Engineer: How does a binder grip a patch of helices and loops that mixes acidic side chains with lysines? The target is a DUF4219 domain-containing protein from Austropuccinia psidii MF-1, and the binder is a nanobody.

Target: MEKPNIKEYSNTPLLDGKNYPLWNIMMDVELTARGLKDICDSEIPSNADIATISNGNRLNGEAVHLIISRIHPTLLVSFVDTLTARNAKALWQRINNKFASHTVANRRRTWLRWEGLRFNGNIKEYINECSKMMFDIAGLGINMPPDIMAYSILGKISRDSNQYDHVIDSMVISMDSTINPQRVLDQLSDLLNHECRCLNKQKRRKH

Starting nanobody: EVQLVESGGGVVQPGGSLRLSCVASRILSGNSSMAWYRQTPGNQRDWLATILSSGSLIYADSVKGRFTVSRDNAKNTVYLQMNSLRPEDTALYYCRDSKNDYWGQGTLVTVSS

The two are predicted to dock like this:
Amino acid sequence: MEKPNIKEYSNTPLLDGKNYPLWNIMMDVELTARGLKDICDSEIPSNADIATISNGNRLNGEAVHLIISRIHPTLLVSFVDTLTARNAKALWQRINNKFASHTVANRRRTWLRWEGLRFNGNIKEYINECSKMMFDIAGLGINMPPDIMAYSILGKISRDSNQYDHVIDSMVISMDSTINPQRVLDQLSDLLNHECRCLNKQKRRKH
Amino acid sequence: EVQLVESGGGVVQPGGSLRLSCVASRILSGNSSMAWYRQTPGNQRDWLATILSSGSLIYADSVKGRFTVSRDNAKNTVYLQMNSLRPEDTALYYCRDSKNDYWGQGTLVTVSS
């Protein structure tokens, strides 16, 4: 009868970009319990003795395998490459560095940047700035419900201009419970295309 | 940002002893991996010893039996006890936070008659 391989069982959830603090604690505990934490924190120097180097290489392979197995497939490309697939410390550092900026202070500063973002009348520029902010907010793990983010995008337009109020009202009604920030930005982009087409038709009529 | 400050270097006769200290400017989460290196003019930094996060110790063959690394978490300090010093141990000695790749500025040890 084949013995169960205890290393095949992990209680660490898959890293999904929203659960890093819990993932980090649970992965740290699991690596420590398996004797794999040291190889994540320090490389074994080439002038260590042969037994230390050989053991370090084995632990390195085990640590990389475990860490990779607990990363959601959609994120693997962000963290795993030819270097990190062979280097547990590099892999561990890359993951932790990605999320190291998730301090309360950095999240507060990013939120204040979002609060301060103004529409200023230029739809194309506004779409670009909203997209940048959505990326930064998500990258810092700030949990904002998609409907709230969508309402905020639209509210910033209404605060500075009433030119789009009818379109915004229509957009909200048609999207109903499926409203989200990307759908809103896509519709705003469609407005640019339609405005361009309407202006060309107006010129044609005047002739 | 963490600053590492080495101290305890000086001039000592062959066969003598020195104890180097490495103090971190803020708490290193008690269990950081800390290493000692040394550098002679014209050469790359040479690894000497590491105290790993687990508390495990590894040493380079050239210093095994003569050097001992230890840690005092209450003082946020790592030590390198150097015994039976030889003229070839003359170097600038650095501590390193191996986990975060921070380096100190170094402390000079000179072993001469």

Analyst: It has to accommodate both charges while replacing the hydrogen bonds that water supplies. Every structure and outcome here is computed, with no measured binding behind it. Numbering is sequential along each chain, not an antibody scheme.

Engineer: Is S56D/D101L expected to enhance or reduce affinity?

Analyst: Expected to reduce it greatly, leaving no reliable pose. The binder's Ser56 in CDR2 grazes target Asp38, and its Asp101 in CDR3 forms a salt bridge with target Lys89. One swap puts an acid near an acid and the other removes a charge pair, so either could be responsible.

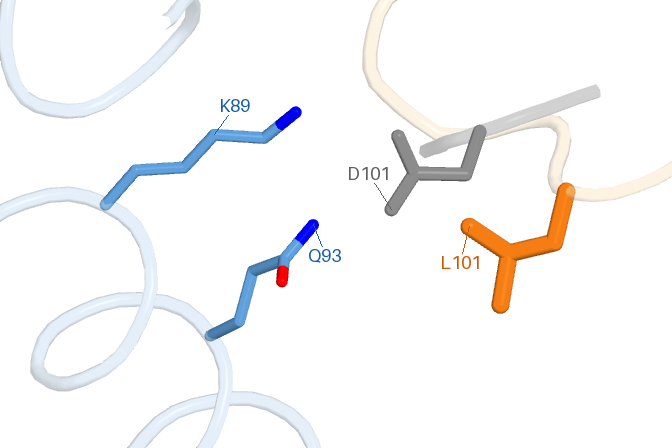
D101L, overlaid on the earlier pose near Lys89 and Gln93, with the old side chain gray, the new one orange and target residues blue. Each close-up shows one of several predicted models, with close polar atoms joined by dashes; a bond that most other predictions lack is treated as absent in the text.

Engineer: Would you label S53F/S54E beneficial, detrimental or neutral?

Analyst: Strongly detrimental in the prediction, with no dependable pose. Both CDR2 serines hydrogen-bond to target Asp38, and Ser53 also bonds to target Asp41. A bulky ring and another negative charge plausibly suit those acids poorly.

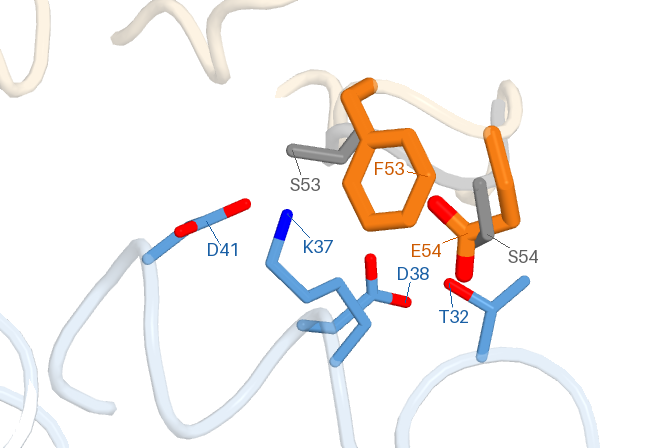
S53F/S54E, overlaid on the earlier pose near target Lys37, Asp38 and Asp41.

Engineer: Could S33A/S53T boost binding?

Analyst: Yes, a gain is predicted, and this becomes the running best. In CDR1, Ala33 brushes target Asp41 and Ser42 as the serine did. Binder Thr53 keeps the hydrogen bonds to Asp38 and Asp41 and adds packing against Asp41. Its extra methyl may help, but neither swap is tried alone.

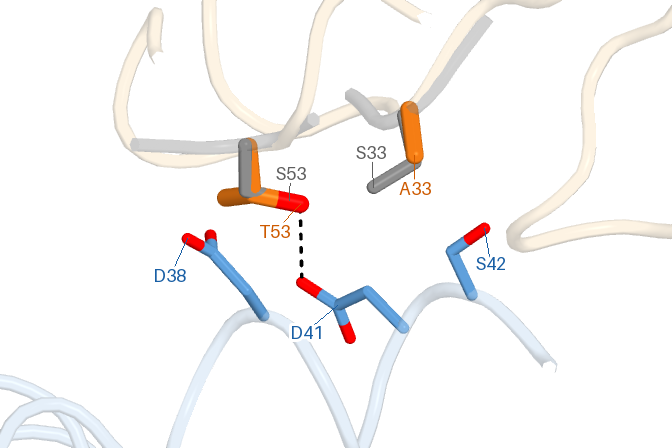
S33A/S53T beside target Asp38, Asp41 and Ser42.

Engineer: Which way is L52Y expected to move affinity?

Analyst: Neither way, so it is not kept. The binder's Leu52 in CDR2 rests against target Asp38, and tyrosine also reaches target Ser42. However, binder Thr53 loses its hydrogen bonds to Asp38 and Asp41, and Ser54 its backbone bond to Asp38, perhaps cancelling the added contact.

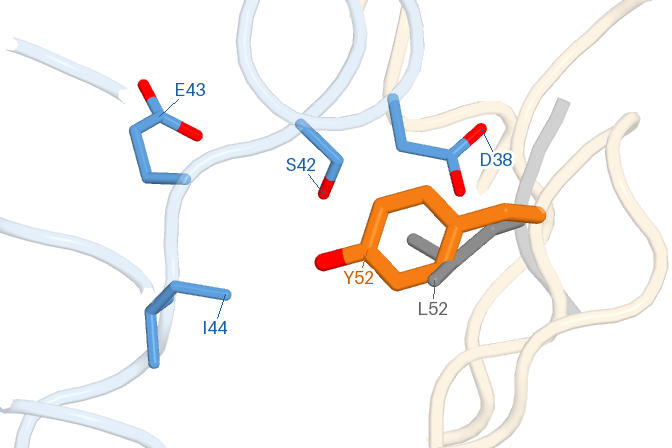
L52Y beside target Asp38, Ser42, Glu43 and Ile44.

Engineer: What label fits K99T?

Analyst: Severely detrimental, as modelled, with no credible pose. The binder's Lys99 in CDR3 lies against target Asp41 and makes backbone hydrogen bonds with Asp41 and Gln93. Despite nearby target Lys37, the long, positive side chain seems valuable. A short, branched threonine may also disturb the backbone.

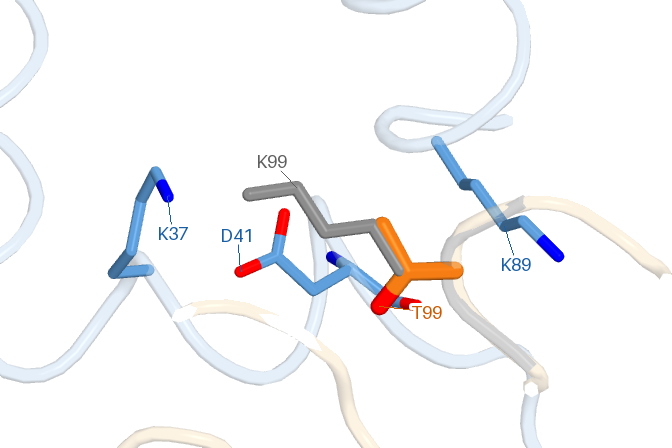
K99T, overlaid on the earlier pose near target Lys37, Asp41 and Lys89.

Engineer: Could S56E strengthen binding?

Analyst: No, it is predicted to weaken it. Binder Ser56 skims target Asp38, whereas glutamate finds no lasting contact. Binder Thr53 gains contacts with Asp38 but loses its bond to Asp41, and Ser54 loses its bonds to Asp38. Repulsion between acids may be shifting the loop.

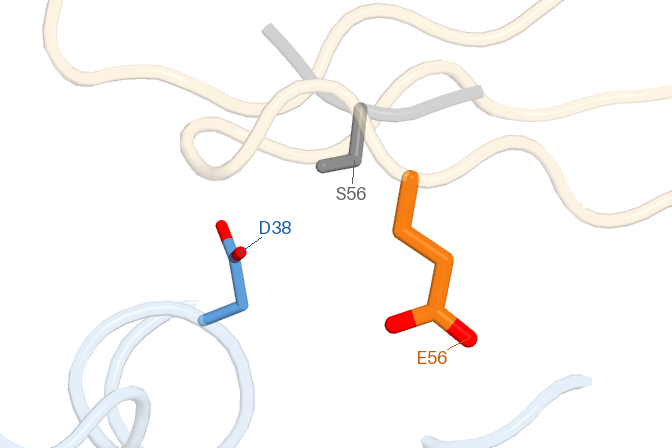
S56E near target Asp38.

Engineer: Should L52F/S54R raise or lower affinity?

Analyst: It is expected to lower it. Binder Phe52 extends the leucine's packing from target Asp38 to Ser42. Arg54 trades the serine's hydrogen bonds to Asp38 for glancing contact with target Thr32, Gly35 and Asp38, and binder Thr53 loses its backbone bond to Asp38. Those losses probably matter, though the swaps share the outcome.

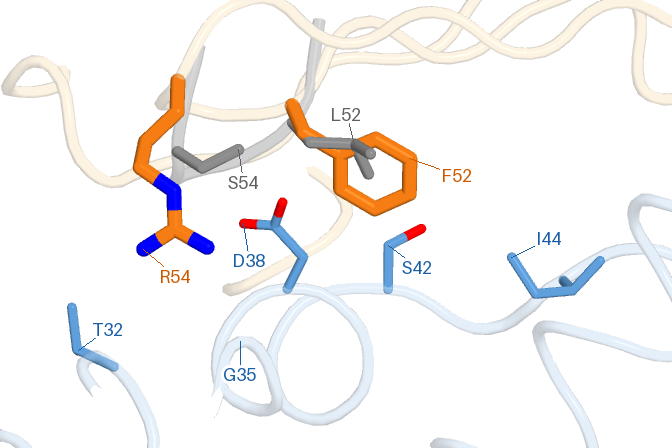
L52F/S54R beside target Thr32, Gly35, Asp38 and Ser42.

Engineer: How would you classify T50P/R96S?

Analyst: As highly detrimental, by prediction, with no trustworthy pose. The binder's Thr50 in CDR2 only brushes target Ser42. Its Arg96 in CDR3 sits near the like charge of target Lys89, and in this model lacks the starting design's salt bridge to target Glu43. These contacts don't explain the loss, though proline could distort the strand.

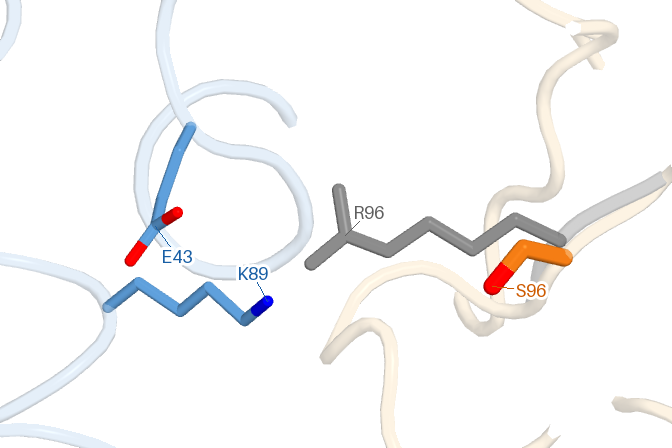
R96S, overlaid on the earlier pose near target Glu43 and Lys89.

Engineer: Might T50V/S98D improve binding?

Analyst: No, the prediction is weaker binding. Binder Val50 grazes target Ser42 just as threonine did. In CDR3, Asp98 keeps the serine's packing on Ser42 and backbone bond to target Lys89, and adds a hydrogen bond to Ser42. The contacts show no loss, but a new charge near target Asp41 may be costly.

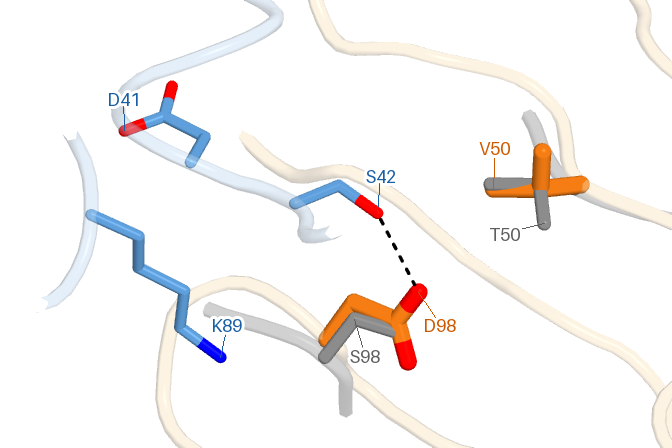
T50V/S98D beside target Asp41, Ser42 and Lys89.

Engineer: Is L52R expected to enhance or reduce affinity?

Analyst: Expected to enhance it greatly, and it joins S33A/S53T in the running best. Binder Arg52 lies against target Asp38 as leucine did and adds a salt bridge to it. Arginine offers both a hydrocarbon stem and a positive tip, which plausibly explains its advantage over leucine and tyrosine.

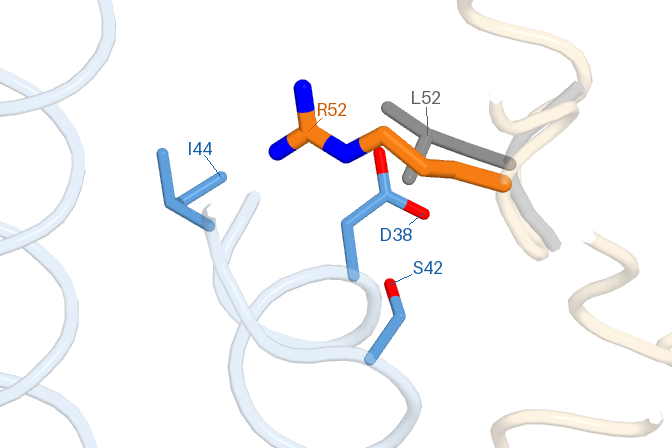
L52R beside target Asp38, Ser42 and Ile44.

Engineer: Is S98G/D101L beneficial, detrimental or neutral?

Analyst: Very detrimental, as computed, and the pose becomes uncertain. Binder Ser98 contacts target Ser42 and Lys89, while Asp101 pairs with Lys89 and now also hydrogen-bonds to target Gln93. Glycine may loosen the loop, and leucine can replace neither polar bond. Both variants carrying D101L fare badly, but each has a second swap.

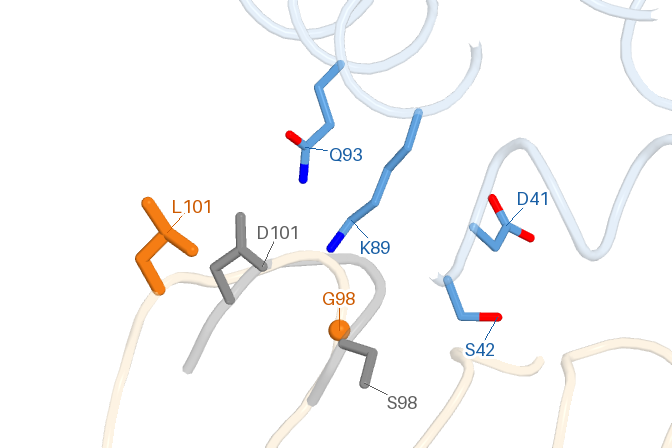
S98G/D101L, overlaid on the earlier pose near target Ser42, Lys89 and Gln93.

Engineer: Could S54N/R96I tighten binding?

Analyst: No, predicted binding drops sharply, without a convincing pose. In the running best, binder Ser54 hydrogen-bonds to target Asp38, and Arg96 again forms a salt bridge with target Glu43. Isoleucine cannot make that bridge, and asparagine may not fit where serine does.

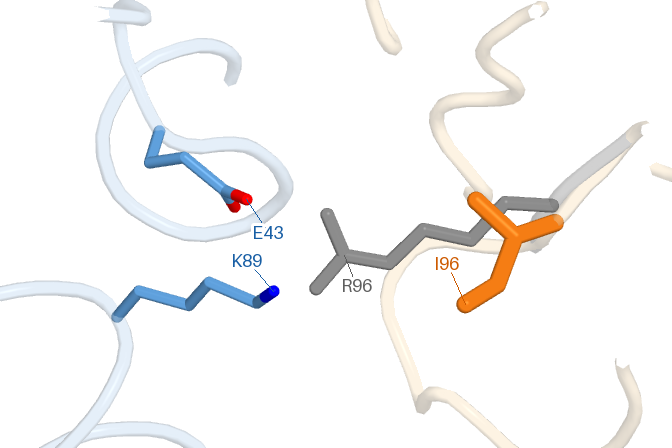
R96I, overlaid on the earlier pose near target Glu43 and Lys89.

Engineer: Is S56N likely to raise or lower affinity?

Analyst: Expected to do neither, so serine stays. Binder Asn56 touches target Asp38 just as lightly, and its tolerance suggests that charge was glutamate's problem. Binder Arg52 exchanges its Asp38 salt bridge for a hydrogen bond to target Ser42, so arginine's benefit may not depend on that bridge alone.

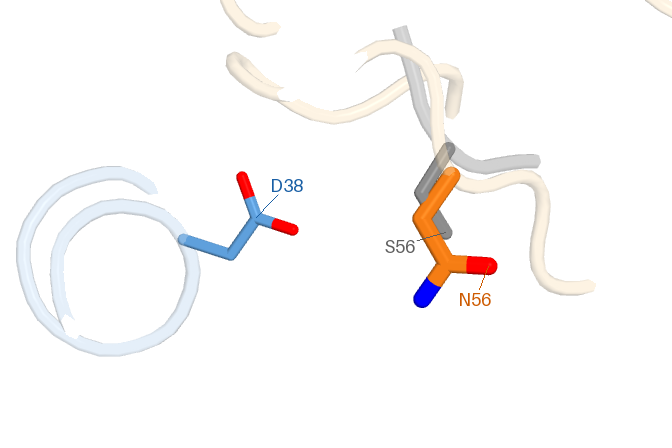
S56N near target Asp38.

Engineer: Which label goes to I58L/R96W?

Analyst: Heavily detrimental in the model, with no settled pose. The binder's Ile58 in CDR2 only skims target Ile44, Pro45 and Thr52, and leucine is a modest change. Tryptophan at 96 adds bulk and gives up the charge pair with target Glu43, making it the likelier, though unproven, cause.

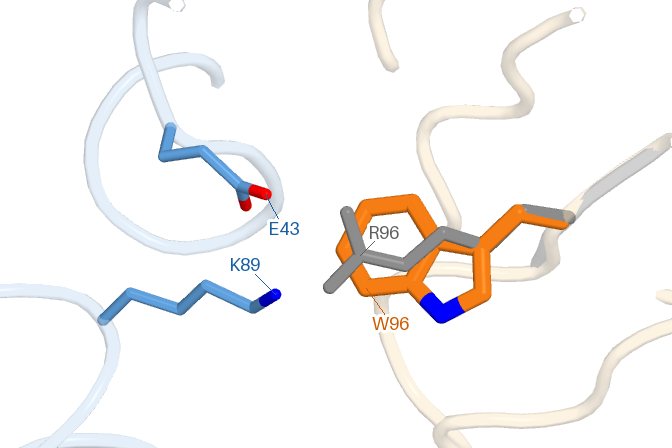
R96W, overlaid on the earlier pose near target Glu43 and Lys89.

Engineer: Could R52S/S54G boost binding?

Analyst: No, a steep fall is predicted, and no pose is reliable. Binder Arg52 and Ser54 both hold target Asp38. Serine lacks arginine's reach and charge, and glycine has no hydroxyl, so the pair probably removes much of that grip.

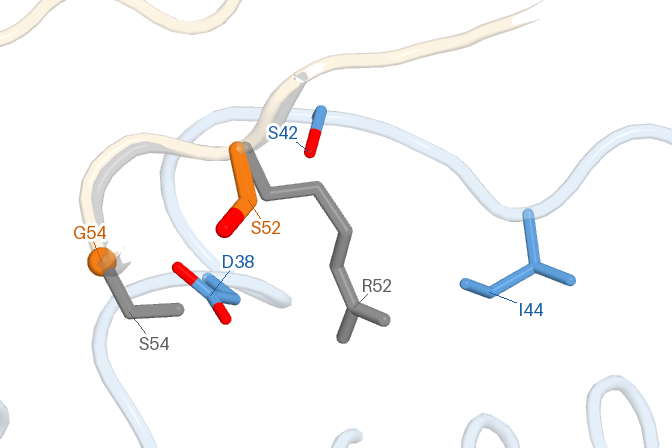
R52S/S54G, overlaid on the earlier pose near target Asp38, Ser42 and Ile44.

Engineer: Which design comes out best overall?

Analyst: The one carrying S33A/L52R/S53T, predicted to bind far better than the start, with a confidently modelled interface.

Final nanobody: EVQLVESGGGVVQPGGSLRLSCVASRILSGNSAMAWYRQTPGNQRDWLATIRTSGSLIYADSVKGRFTVSRDNAKNTVYLQMNSLRPEDTALYYCRDSKNDYWGQGTLVTVSS

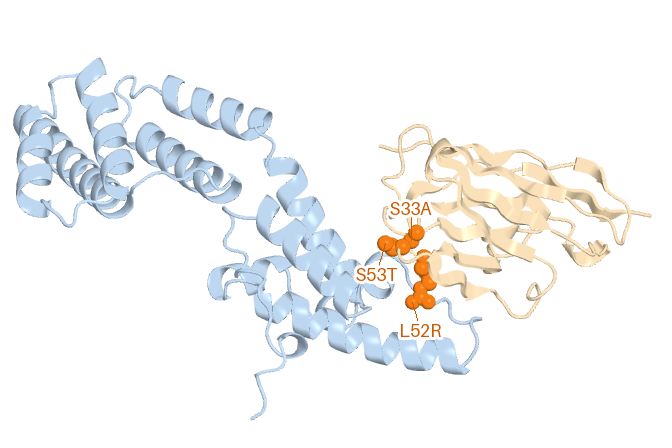
The whole final complex, with the target pale blue, the binder pale orange and the side chains of S33A/L52R/S53T as orange spheres.

Engineer: What does this target want from a binder?

Analyst: The predictions favor positive charge and small hydroxyl side chains around its acids. Binder Arg52, Thr53 and Ser54 hold target Asp38, while Ala33, Thr53 and Lys99 pack against Asp41, with Lys99 also forming a salt bridge. Binder Arg96 pairs with target Glu43, and Ser98 and Asp101 engage Lys89. In the binder's framework, Trp47 covers target Pro45, Asn47 and Ala48, and Lys64 pairs with Asp49, though neither is varied.

The predictions argue against an acid at binder position 56 and against shortening Lys99 to threonine. Combined swaps suggest, less firmly, avoiding bulk at 53 and 54, acids at 54 and 98, and the loss of charge at 52, 96 or 101.